# Side-chain swaps in a minibinder for ribosomal-protein-alanine N-acetyltransferase

The target is ribosomal-protein-alanine N-acetyltransferase from the TACK group, and the sequence may cover just one domain.

Target: MLLKVVIRRARPSDLGGVVEVENLSFDRPYPPDLFYMFLLLHGDLFYVASVGGLIVGYVIATKRCSGVGHILSLAVRPEWRRRRIGSSLMKAVLEKLKSQGVDQVVLEVAVSNTRAIFFYESLGFQRTSVIKGYYPWGEDAYLMIKRLREDEH

Starting binder: MEEEDWRELIEYIERALEEIDSEENPEAKDFLERLLAFLKRLEERGRFSPQILYHAYEFLEELFRELGDPRDTRRAREFARRFRRRRF

Predicted structure:
């Protein structure tokens, strides 16, 4: 059976599924109230991936006043990874940021997370600097940046 | 301890709302009102979270920077660093 993946803006009814994806994806998941806060304050930059009504992934971003977007969180259910769902989520939120006048987007990634680093590089993000001791366990993060507009000059 | 930090944030937002020019900054006022209502609802239910404090102060830092208020930008940044929580 060909499964159709739908990428769309999150709705309040999706939050249970988003929390499930979070719990399956991270050892220290965000609390559910934080997802509700993001939906309330940044709902236009909160997307889900759905297959047959099952939430299989999500992405959340913010827009800063300096024209910079920030990817706050991206997750896909383990069984649904490597099917371009993460790419589709990122493309949706990056296109929305671009439509809002954002010309560059930043994110942080653990320096040990080689798979995520390669994934973001495949989407045009570049490692630019290291944030020392970013995580509570003392691990550093790369700051990664993607420009959304081609440089015409 | 979390209750005191939560009240501090609520009071900070309430003062910001009193000072903001709603005709010049209607979007900022709307944002602050929605954030305040959310935080008060969680307070009523005893649902405190350092991660919410962290992200709320980060949002405030960006708001004050956008409004051109360097003192409150710096203050919000200092509060955010106190509650810093990362993924995991």

All structures and outcomes here are computed by a structure prediction model, with no experimental check.

1. What happens when the binder has methionine in place of Phe38 and valine in place of Arg41, both in helix 2, and phenylalanine in place of Arg86 in helix 4? Prediction: the complex is strongly destabilized, and the starting binder stays. Met38 still rests against the target's helical Tyr36, Met37 and Leu40, but the binder shifts. The other swaps remove faint contacts with the target's Tyr36, Gly133 and Tyr134. A flexible methionine may brace the helix less well than an aromatic ring, though no swap is isolated here.

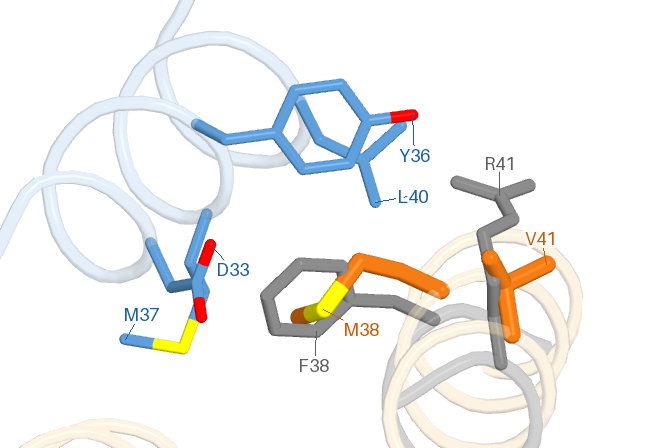
Methionine in place of Phe38 and valine in place of Arg41 near the target's Tyr36, Met37 and Leu40, with old side chains gray, new ones orange and target residues blue. These views use one predicted model apiece and draw its polar contacts as dashes; a bond that most other predictions lack is treated as absent in the text.

2. How does the binder fare with lysine in place of Ile52 and methionine in place of His55, both in helix 3, plus leucine in place of Arg86? Prediction: these swaps greatly destabilize the complex and are dropped. Ile52 normally lies against the target's Asp33, Leu34 and Met37, and His55 against its Leu34, Met37 and Phe38. The variant has no reliable placement. Burying a charge on this largely nonpolar patch is a plausible cause, but the other swaps may contribute.

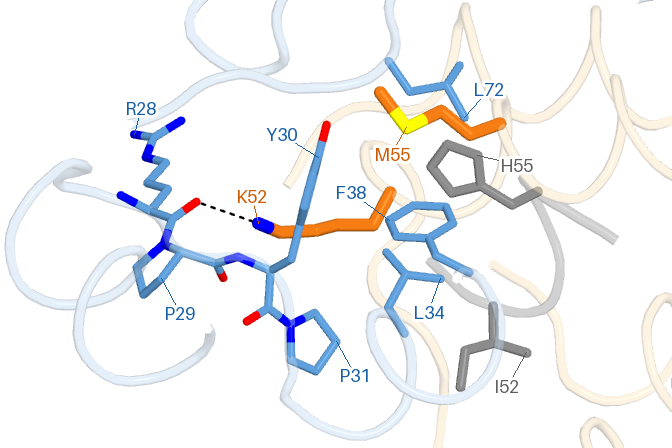
Lysine in place of Ile52 and methionine in place of His55, with the target's Pro31, Leu34 and Phe38.

3. What does leucine in place of Arg47, in the binder's loop between helices 2 and 3, do? Prediction: it destabilizes the complex, so arginine stays. Arg47 forms a salt bridge with the target's Asp33, which leucine only grazes. The binder's Arg45 picks up a bridge to that aspartate, while its Arg34 loses a hydrogen bond to the target's Leu40 backbone. The substitute bridge apparently does not make up for the losses.

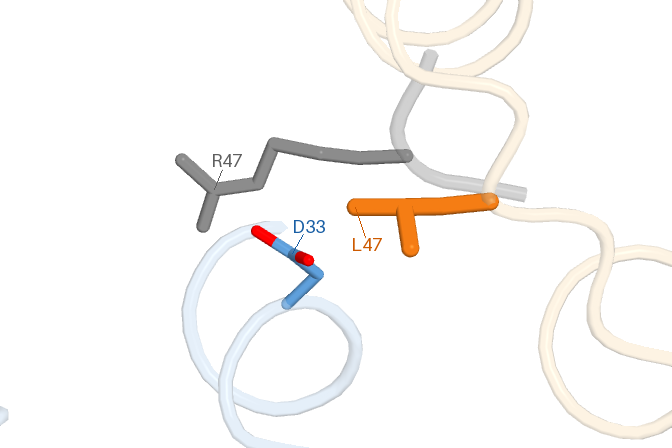
Leucine in place of Arg47, with the target's Asp33.

4. Does leucine in place of the binder's Ile52 matter? Prediction: stability is essentially unchanged, and the swap is not kept. Leucine covers the same target residues, Asp33, Leu34 and Met37. Elsewhere, the binder's Leu35 gains contact with the target's Met37, while its Phe59 slips off the target's Phe38 and His42. Position 52 seems to accept either branched hydrocarbon.

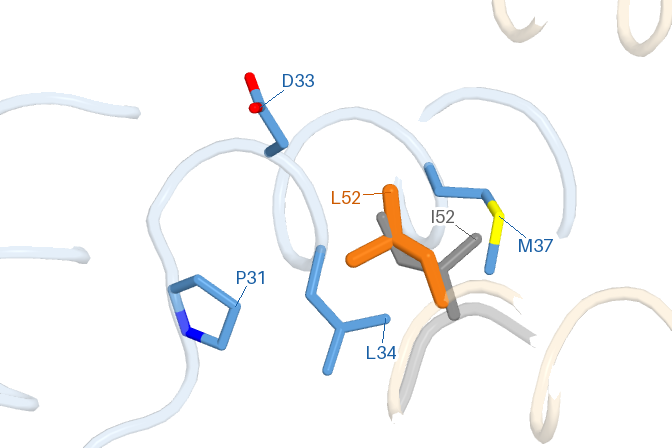
Leucine in place of Ile52, with the target's Asp33, Leu34 and Met37.

5. What follows from leucine in place of the binder's loop residue Ser49, histidine in place of Phe59 in helix 3, and lysine in place of Arg87 in helix 4? Prediction: a large loss of stability rules this variant out. Leu49 adds packing on the target's Pro31 and Asp33. His59 hydrogen-bonds to the target's His42 but gives up phenylalanine's contacts with its Met37, Phe38 and Leu41. Lys87 merely brushes the target's Tyr30, whereas arginine packed there and on Phe26, formed a salt bridge with Glu22 and hydrogen-bonded to Ser73. Either loss could outweigh the gains.

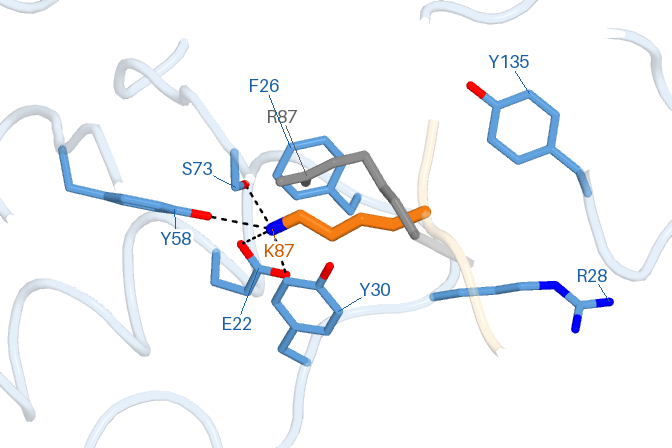
Lysine in place of Arg87, with the target's Glu22, Phe26, Tyr30 and Ser73.

6. What is the effect of leucine in place of both Glu62 and Glu66 in the binder's helix 3? Prediction: the complex is about as stable as before, and neither swap is adopted. Glu62 lies against the target's Arg64 and hydrogen-bonds to its Cys65 backbone, whereas leucine only skims that region. Position 66 makes no lasting contact in either form. The hydrogen bond therefore looks dispensable in this setting.

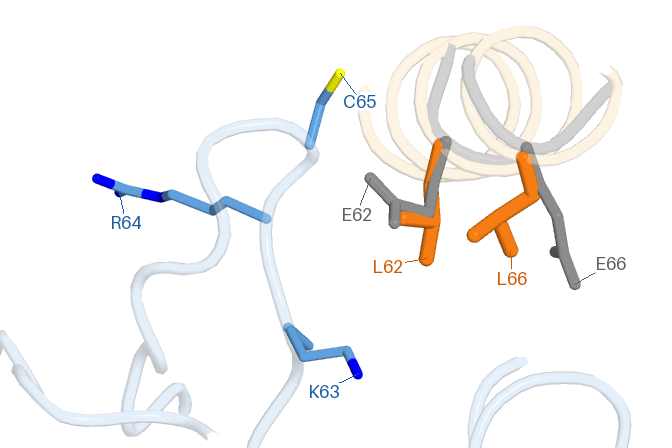
Leucine in place of Glu62 and Glu66 near the target's Lys63, Arg64 and Cys65, with the old binder laid onto the new pose.

7. How does the complex respond to valine in place of the binder's Ile52, glutamate in place of Arg65 in helix 3, and phenylalanine in place of Arg86? Prediction: the swaps stabilize it, making this variant the best design so far. Valine keeps isoleucine's contacts with the target's Asp33, Leu34 and Met37. Glu65 lightly touches the target's Arg64 and Cys65, where arginine had no steady partner, and Phe86 makes no lasting contact. A negative charge near the target's Arg64 may help, but these small contact changes cannot assign the credit.

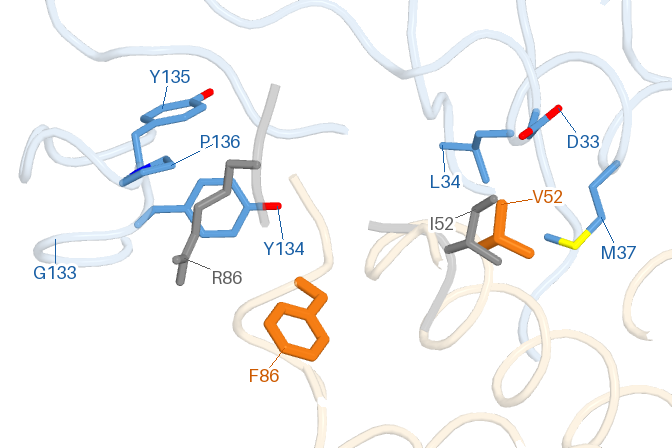
Valine in place of Ile52 and phenylalanine in place of Arg86, with the target's Asp33, Leu34, Met37 and Tyr134.

8. Building on variant 7, what does serine in place of Leu35 in the binder's helix 2 do? Prediction: this swap sharply destabilizes the complex and is discarded. Leucine packs against the target's Leu41, which serine scarcely reaches, and the binder changes position. A small polar side chain probably leaves a gap where nonpolar bulk holds the helices together.

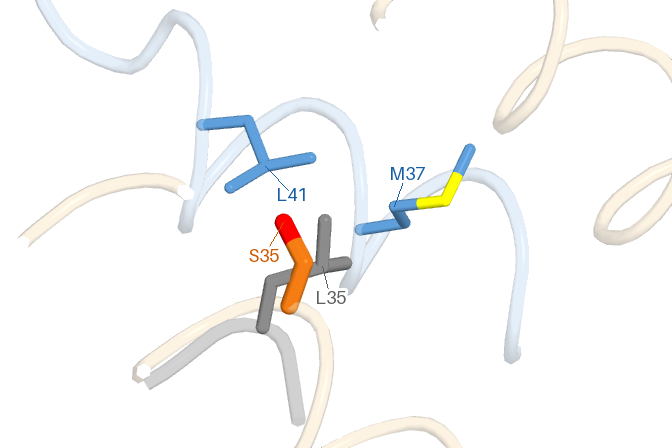
Serine in place of Leu35, with the target's Met37 and Leu41.

9. What about glutamine in place of the binder's Val52 together with tryptophan in place of Arg87? Prediction: the pair is strongly destabilizing, so variant 7 stands. In that design, Val52 sits on the target's Asp33, Leu34 and Met37, while Arg87 now packs against and hydrogen-bonds to the target's loop residue Tyr134. With both swaps, the model cannot place the binder confidently. A polar amide on the nonpolar patch or a bulky ring by the loop could be responsible.

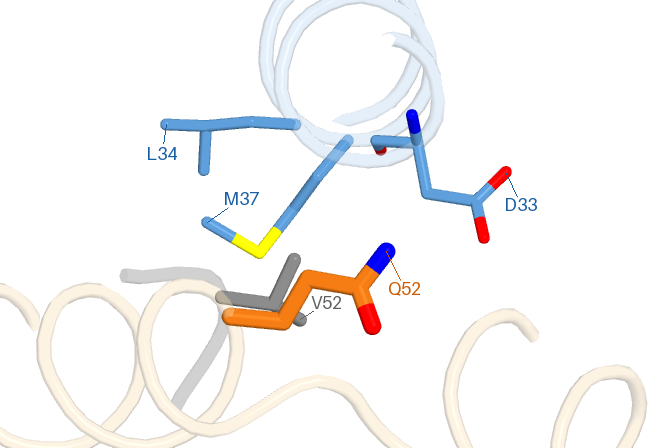
Glutamine in place of Val52, with the target's Asp33, Leu34 and Met37.

10. What does tryptophan in place of the binder's Arg87 do alone? Prediction: the complex is again greatly destabilized, and arginine is retained. No dependable arrangement emerges to replace arginine's hold on the target's Tyr134. Its long reach and hydrogen-bonding tip may be hard for a rigid ring to imitate. Because this swap is damaging enough by itself, variant 9 says little about glutamine at binder position 52.

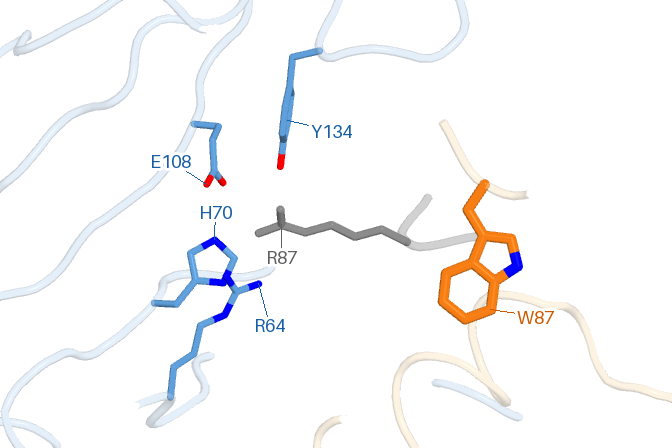
Tryptophan in place of Arg87 near the target's Arg64, His70, Glu108 and Tyr134, with the variant laid onto the earlier design's pose.

11. How does phenylalanine in place of Ala56, in the binder's helix 3, affect the complex? Prediction: stability falls steeply, and alanine stays. Alanine makes only glancing contact with the target's Met37, and the variant has no trustworthy pose. A light contact need not mean spare room: the ring probably crowds the target or the binder's own helices.

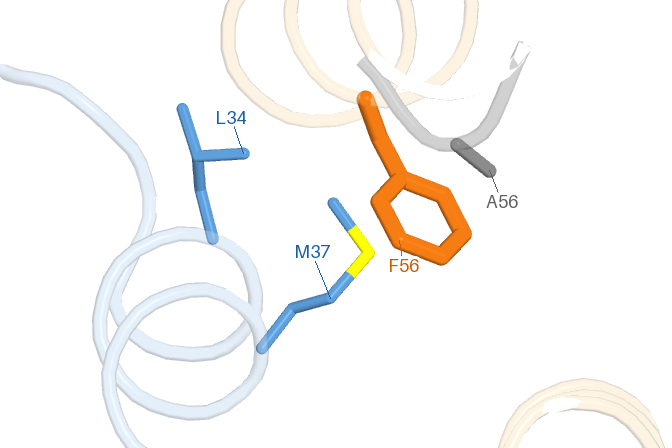
Phenylalanine in place of Ala56 near the target's Leu34 and Met37, with the variant laid onto the earlier design's pose.

12. What comes of lysine in place of Phe31 and arginine in place of Leu42, both in the binder's helix 2? Prediction: the complex is stabilized, and this variant becomes the best design so far. Lys31 preserves packing on the target's Leu41 and adds a hydrogen bond to its backbone. Arg42 still lies against the target's Asp33 and adds a salt bridge. The binder's Glu62 also gains a hydrogen bond to the target's Cys65 backbone, though its Val52 and Phe59 lose some packing. Either new side chain could account for the gain.

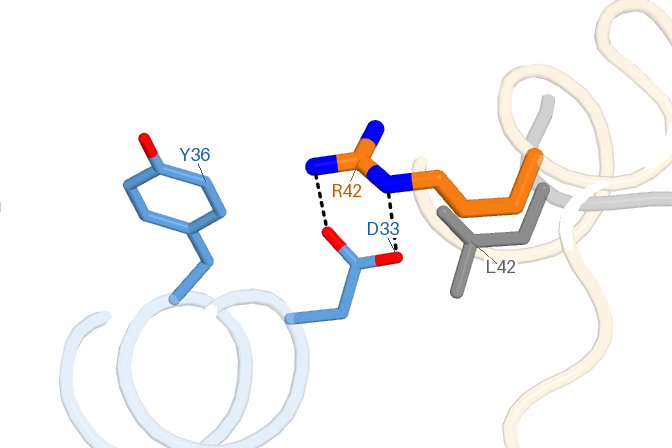
Arginine in place of Leu42, with the target's Asp33 and Tyr36.

13. Starting from variant 12, what happens with tyrosine in place of Arg34 in helix 2 and tryptophan in place of Phe88 at the binder's tip? Prediction: the swaps destabilize the complex and are left behind. Tyr34 loses arginine's hydrogen bond to the target's Leu40 backbone and hardly touches that residue. Trp88 keeps phenylalanine's contacts with the target's Tyr135 and Pro136, leaves its Tyr134, and reaches its Arg28, Trp137 and, through a backbone hydrogen bond, Tyr30. Broader contact does not guarantee a better fit, though either swap may be at fault.

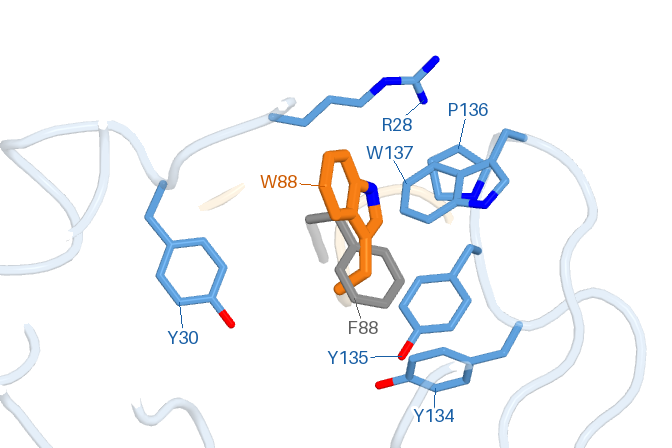
Tryptophan in place of Phe88, with the target's Arg28, Tyr30, Tyr134, Tyr135, Pro136 and Trp137.

14. How does glutamine in place of both Ala56 and Glu62 in the binder play out? Prediction: the complex is heavily destabilized, leaving variant 12 ahead. Before the swaps, Glu62 contacts the target's Arg64 and Cys65 backbone, and afterwards the binder's placement is uncertain. Since leucine is tolerated at position 62 in variant 6, while phenylalanine alone is damaging at position 56, crowding at 56 is the likelier explanation.

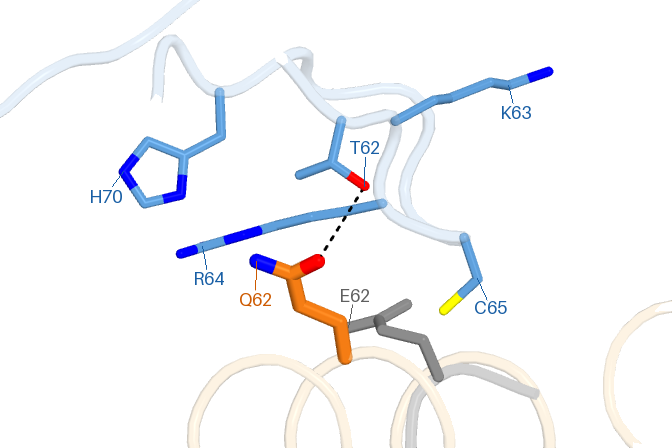
Glutamine in place of Glu62, with the target's Arg64 and Cys65.

15. What results from phenylalanine in place of the binder's Leu35, isoleucine in place of Arg42 and tyrosine in place of Glu66? Prediction: there is no appreciable change in stability, and variant 12 is kept. Phe35 extends leucine's packing on the target's Met37 and Leu41 to Leu40. Ile42 touches the target's Asp33 without a salt bridge, and Tyr66 has less contact with its Cys65 than glutamate did. Position 35 seems to tolerate a larger nonpolar group, although gains and losses may cancel.

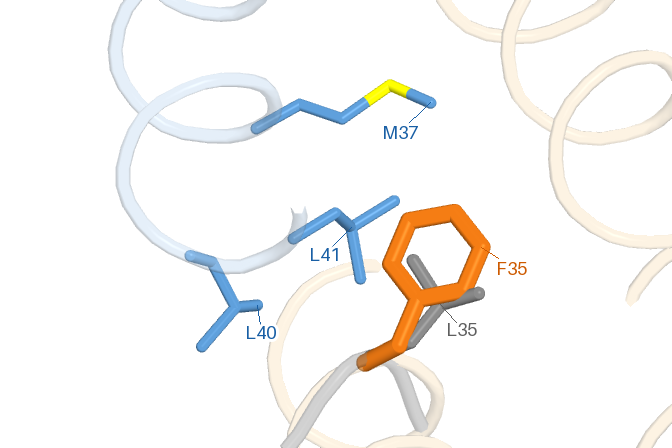
Phenylalanine in place of Leu35, with the target's Met37, Leu40 and Leu41.

16. What does leucine in place of the binder's Arg42 do alone? Prediction: it stabilizes the complex, giving a new best design so far. Leucine keeps the packing on the target's Asp33 but loses the salt bridge, and no gained contact explains the result. Perhaps leucine supports the binder's own fold better. This variant differs from variant 7 only by Lys31, which points to lysine as the helpful swap in variant 12.

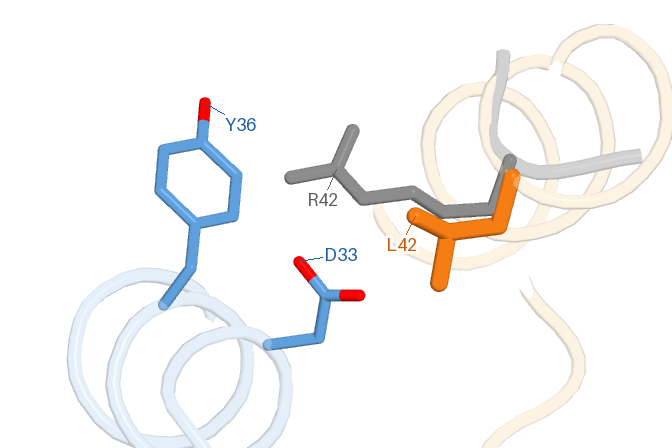
Leucine in place of Arg42, with the target's Asp33 and Tyr36.

17. What changes when that binder has glutamine in place of Arg15 in helix 1, plus alanine in place of Lys29 and lysine in place of Arg34 in helix 2? Prediction: stability stays about level, and the swaps are not taken up. Positions 15 and 29 have no steady target partner before or after. Lys34 rests on the target's Leu40 as arginine does in this design, so the two long basic side chains appear interchangeable here.

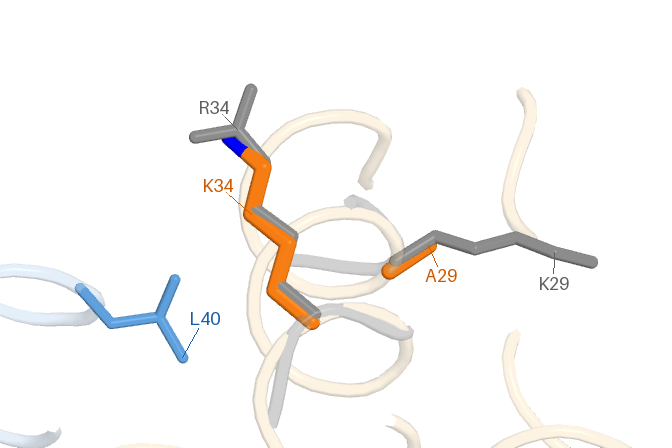
Lysine in place of Arg34 and alanine in place of Lys29, with the target's Leu40.

Variant 16 is the best overall, with a confidently modelled interface and a predicted complex far more stable than the starting one. It carries lysine in place of Phe31, valine in place of Ile52, glutamate in place of Arg65 and phenylalanine in place of Arg86.

Final binder: MEEEDWRELIEYIERALEEIDSEENPEAKDKLERLLAFLKRLEERGRFSPQVLYHAYEFLEELFEELGDPRDTRRAREFARRFRRFRF

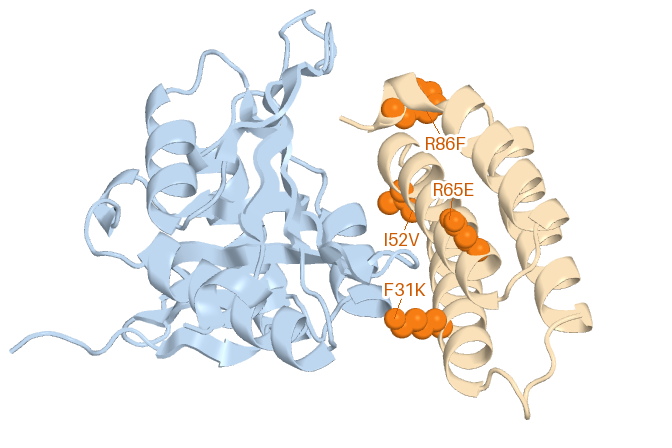
The whole final complex, with the target pale blue, the binder pale orange and side chains that differ from the start as orange spheres.

The predictions favor a binder that covers the target's helical surface from Asp33 to Leu41 with mostly nonpolar side chains. On the binder, that means leucine or phenylalanine at 35, a branched hydrocarbon at 52 and a small residue at 56. Phe38, His55 and Phe59 complete this surface, although they are only ever swapped alongside other residues.

Around that patch, the predictions favor the binder's Lys31 reaching the target's Leu41 backbone, arginine or lysine at 34 beside the target's Leu40, and Arg47 paired with the target's Asp33. At binder position 42, leucine is preferred to a second arginine aimed at that aspartate. The binder's Glu62 and Glu65 meet the target's Arg64 and Cys65 region, with some latitude at 62, while its Arg87 and Phe88 hold the target's loop from Tyr134 to Pro136.

The clearest swaps to avoid in the binder are serine at 35, leucine at 47, a bulky side chain at 56 and tryptophan at 87. Lysine at 52 is also suspect, though it is never tried alone.